A minibinder for a fungal glutathione S-transferase domain protein

The target was a glutathione S-transferase C-terminal domain-containing protein from Mortierellaceae. Its site combined helices and loops rich in aromatic and aliphatic side chains.

Target sequence: MAHESFDPSQAAVFNEFSHKKDNTFEVCYFAIHGFATVTCPILAAAGAKLTNISPDDKWQKEKAKAPFGEISADGKTALQAAEPDSIGRYLARKFGFYSSNLFEETAINTFVSQGASGGEQVLIEGSIITWIIYNEQHLKDNGSNGHFVDDKLTYADFKAYFLIYALEFITAKKDLILHEKTLAIWKVKEAVDLDPSAKA

Starting binder, 78 residues: SELERLRDEIYASMGFSPSQQELVDRFLREAVEKGVSVDFLRDFADRFRDAKDRGEPPNFHDFFMGLLGSLFQHHLNQ

Binder helix 2 lay against target F169 and I170, helix 3 covered target F30, and helix 4 reached target Y29, I124, F162 and Y165. All structures and binding outcomes here were computed, and none was measured. Each round was compared with the template, the best design up to that point. Residues belong to the binder unless marked as the target's.

In round 1, according to the prediction, E30R+P58L made the binder better at holding the target. R30 kept the glutamate's contact with target F169 and added a hydrogen bond to the backbone of target E168. Position 58 had no steady contact before or after, so arginine seemed the likelier contributor, though it was not tested alone. Both mutations entered the template.

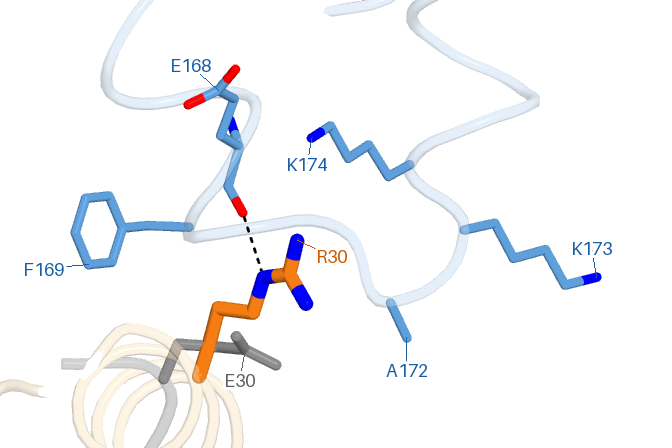
E30R near target E168 and F169, with the old side chain gray, the new one orange and target residues blue. Only one of the repeated predictions is pictured each time, with dashes for its possible hydrogen bonds; the description keeps to bonds found in a majority of the models.

When F27V was introduced in round 2, predicted binding improved greatly. Valine still touched target F169, while neighboring R26 gained contacts with target I170, T171 and A172. Removing the bulky ring may have let helix 2 settle against this stretch. V27 was carried forward.

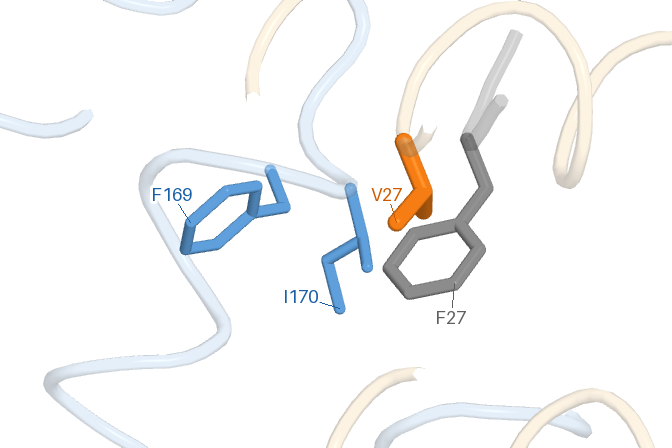
F27V beside target F169 and I170.

Round 3's variant, R26W+E56A, was a far worse binder than the template in the model. Tryptophan reached target A172 and K173 but lacked arginine's hydrogen bond to the target I170 backbone. Alanine removed a salt bridge from loop residue E56 to target K63. Either loss could have mattered, and neither mutation was kept.

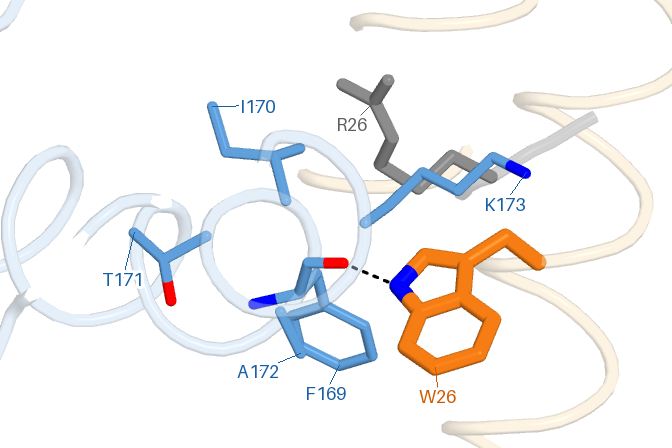
R26W beside target I170, T171, A172 and K173.

In round 4, K34F+R47M was predicted to leave the binder no better or worse at holding the target. F34 retained contact with target F169 but gave up lysine's salt bridge to target E168. Position 47 traded target P55 for target F30 and I32. New nonpolar contacts may have offset lost polar ones. The template stayed unchanged.

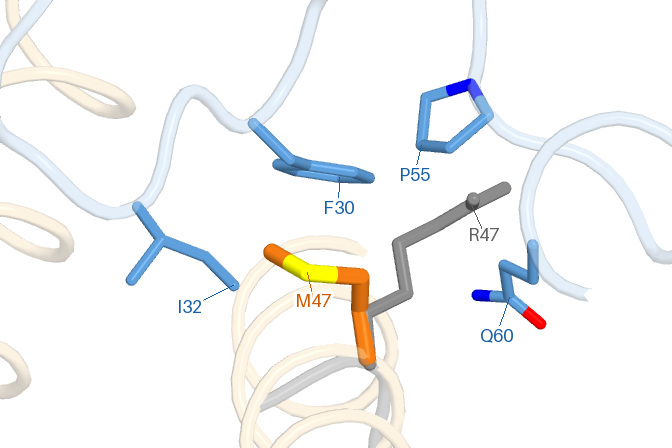
R47M near target F30, I32 and P55, with the old binder laid onto the new pose.

With R26F+H75L in round 5, computed binding declined sharply. Phenylalanine touched target I170 but lost the backbone hydrogen bond and the reach to target T171 and A172. L75 only grazed target Y165, against which histidine had rested. The damage could not be assigned to either mutation, and both were dropped.

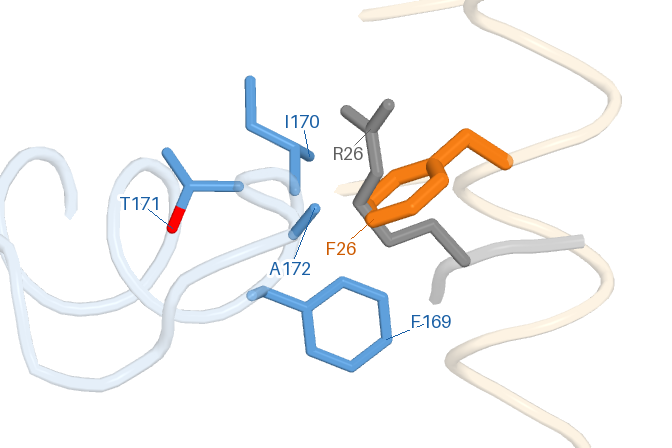
R26F beside target I170, T171 and A172.

The R54L variant of round 6 was expected to bind about as well as the template. This helix 3 position exchanged contact with target Q60 for target D57, suggesting that little depended on its arginine. The template retained R54.

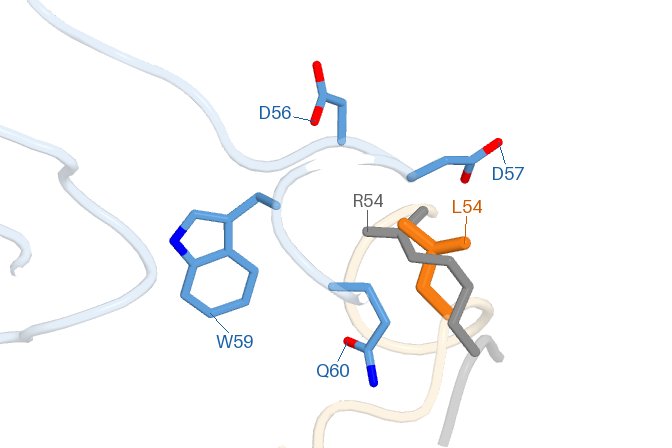
R54L near target D57 and Q60.

In round 7, the prediction was that R26L+K34Q strengthened the binder's hold. Leucine kept only a nonpolar contact with target I170, and glutamine stayed against target F169 without the salt bridge to target E168. These local losses did not explain the gain, although elsewhere F40 and D43 met target F30 and D62 hydrogen-bonded to target H33. The pair joined the template.

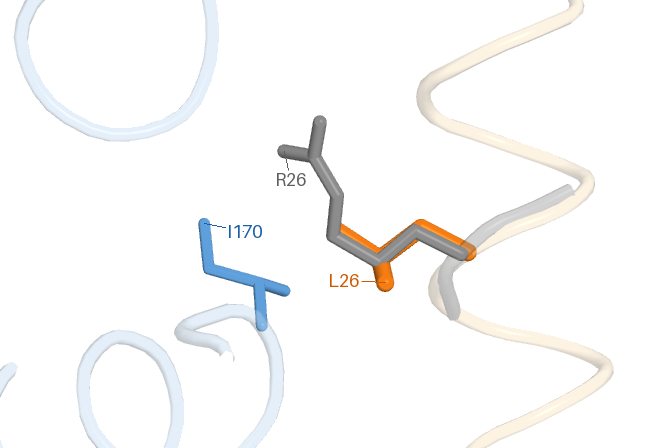
R26L beside target I170, with the old binder laid onto the new pose.

When round 8 introduced L26R+F64M, modelled binding improved. The restored arginine regained its hydrogen bond to the target I170 backbone and its contacts with target T171 and A172. In helix 4, M64 touched only target I124, whereas phenylalanine had also reached target L123 and I170. The hydrogen bond, methionine's flexibility or both may have helped. Both mutations were kept, alongside Q34.

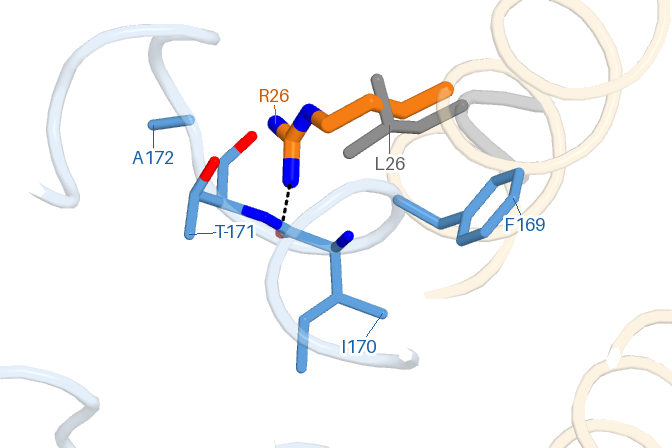
L26R beside target I170, T171 and A172.

Round 9's L71I+Q73L variant was predicted to be a far worse binder than the template. I71 lost the contact and backbone hydrogen bond that L71 had made with target Y165. L73 still lay against target Y29, A36 and C40, but could not replace glutamine's hydrogen bonds to target N52 and the target V27 backbone. Those polar links probably helped anchor helix 4. The template stood.

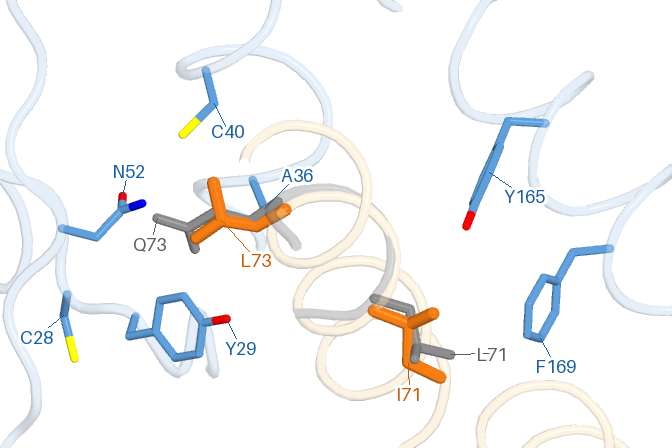
L71I+Q73L among target Y29, N52, Y165 and F169.

In round 10, L58F+M64F made the binder worse at holding the target, by the computation. L58 had by then come to rest on target I32, and phenylalanine lost that contact. F64 regained target L123 and I170, while L23 lost target I170, possibly through crowding. Neither mutation was retained.

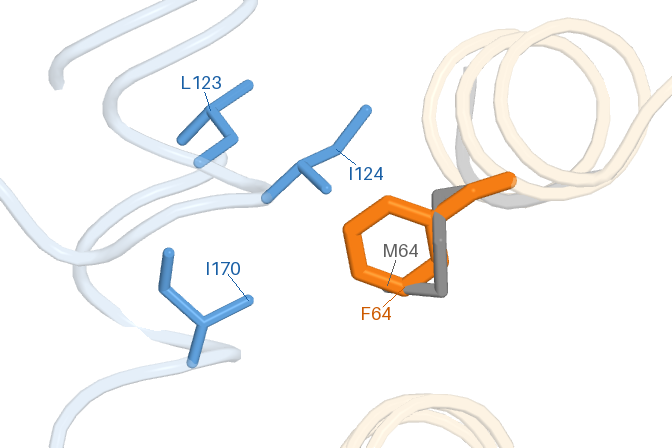
M64F near target L123, I124 and I170.

Once F48Y+S70L was introduced in round 11, predicted binding declined. Y48 preserved the contact with target I32, and L70 added target Y29 to serine's contact with target F30. These contacts offered no clear explanation, though farther away R30 lost its hydrogen bond to the target E168 backbone. The pair was set aside.

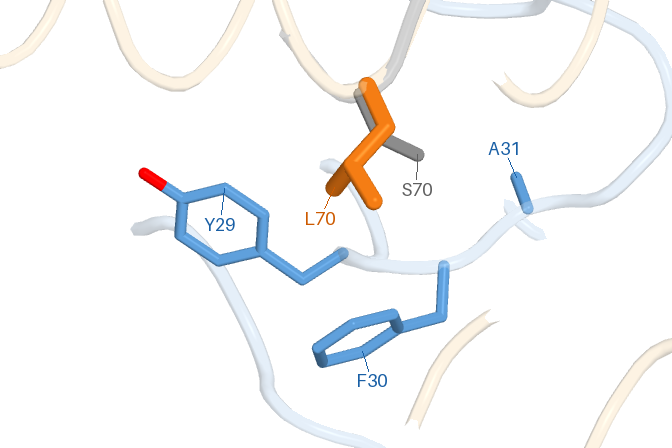
S70L beside target Y29, F30 and A31.

The D43T+Q73M variant in round 12 was modelled as a worse binder than the template. Threonine touched target F30 as aspartate had. Methionine, like leucine earlier, kept position 73's nonpolar contacts but lost its hydrogen bonds, again suggesting a need for the amide. D43 and Q73 remained.

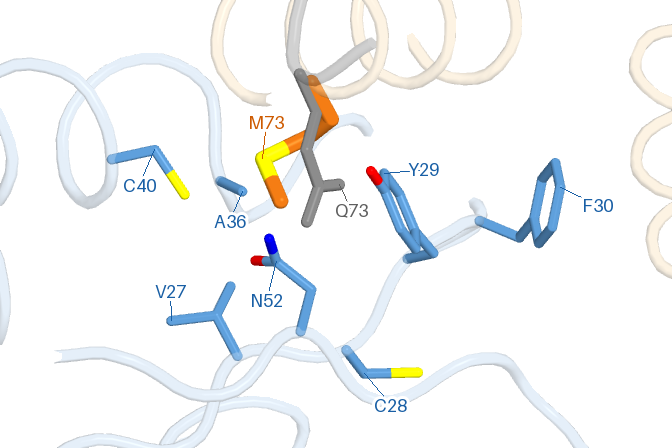
Q73M among target V27, Y29, A36, C40 and N52.

According to the prediction for round 13, L68A+Q73M left the binder far worse at holding the target. Leucine had spanned target F162, A166, F169 and I170, but alanine reached only target F162. M73 again lacked glutamine's hydrogen bonds. The steeper fall than in round 12 suggested that leucine's bulk mattered, although that comparison also involved D43T. The template was unchanged.

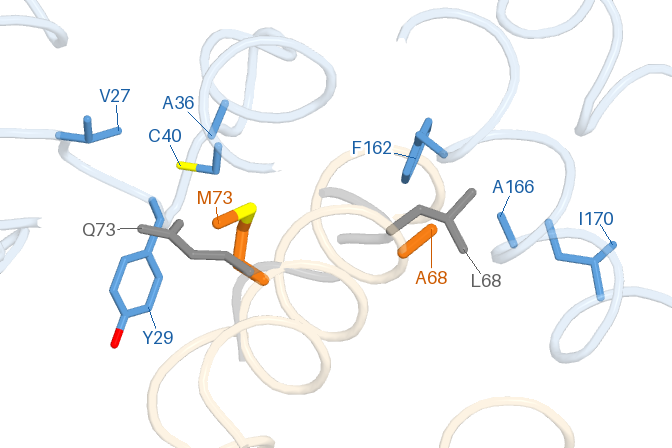
L68A+Q73M among target Y29, C40, F162, A166 and I170.

When R26P+F40I was tried in round 14, computed binding weakened. Proline made no steady target contact in place of arginine's and may have strained helix 2. I40 held on to target F30 but lost phenylalanine's contact with target Y29. Neither mutation was carried forward.

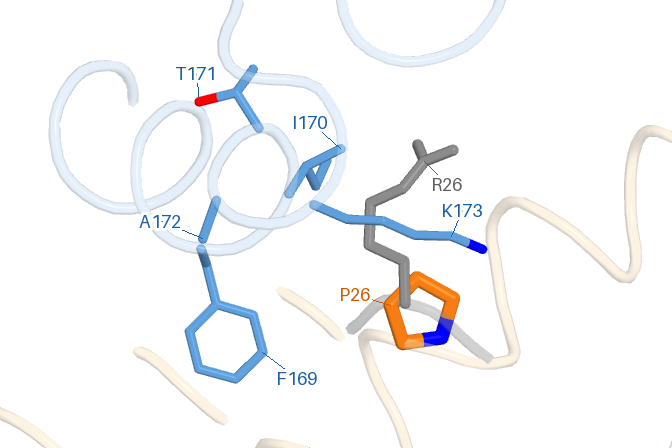
R26P near target I170, T171 and A172.

Round 15's A31M+F72K variant was expected to bind far worse than the template. M31 rested on target F169, which alanine had only brushed. F72 had nestled among target T37, P41, Y161, F162 and Y165, whereas lysine touched only target A36 and Y165. Placing a charge in this largely nonpolar pocket was the likelier cause, though it was not isolated. Both mutations were discarded.

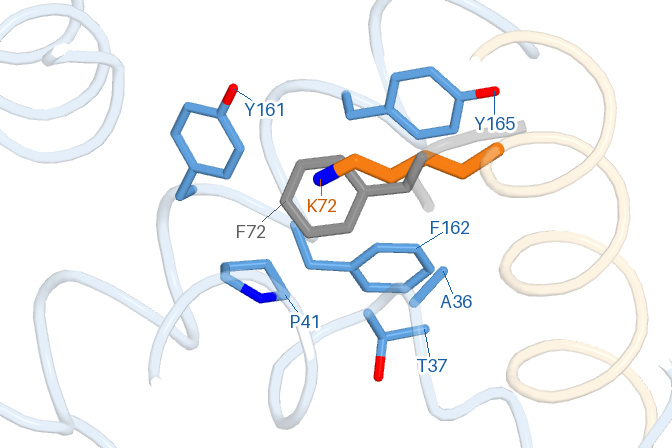
F72K among target T37, P41, Y161, F162 and Y165.

The best design was the template from round 8, which carried F27V+E30R+K34Q+P58L+F64M and was predicted to bind far better than the start.

Final sequence: SELERLRDEIYASMGFSPSQQELVDRVLRRAVEQGVSVDFLRDFADRFRDAKDRGEPLNFHDFMMGLLGSLFQHHLNQ

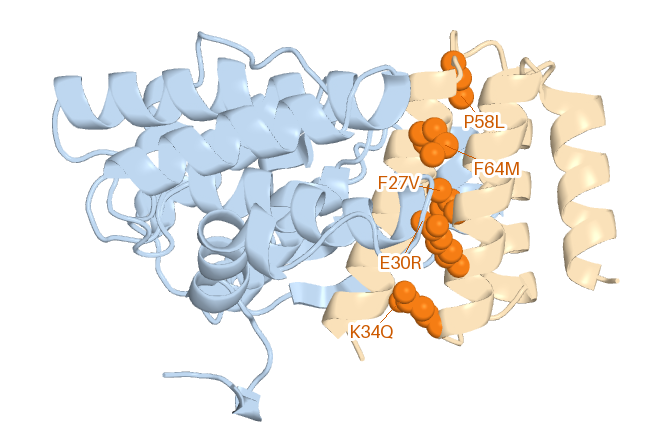
The final complex, with the target pale blue, the binder pale orange and side chains that differ from the start as orange spheres.

For this target, the predictions favored a helix 4 combining hydrophobic bulk with hydrogen bonds: F72 in the aromatic pocket, L68 across target F162 and F169, L71 at target Y165, and the Q73 amide bonded to target V27 and N52. On helix 2 they favored a compact valine at 27, the only improvement traced to a single mutation, and arginines at 26 and 30 reaching the target backbone from E168 to T171. F40 and L58 covered the target's Y29 to I32 loop, while Q34 and M64 each arrived in a favorable pair.

The predictions tolerated leucine at 54, and at 26 when paired with K34Q. They disfavored variants with aromatics or proline at 26, alanine at 68, a charged lysine at 72 or nonpolar replacements at 73, although each of these was tested alongside another mutation.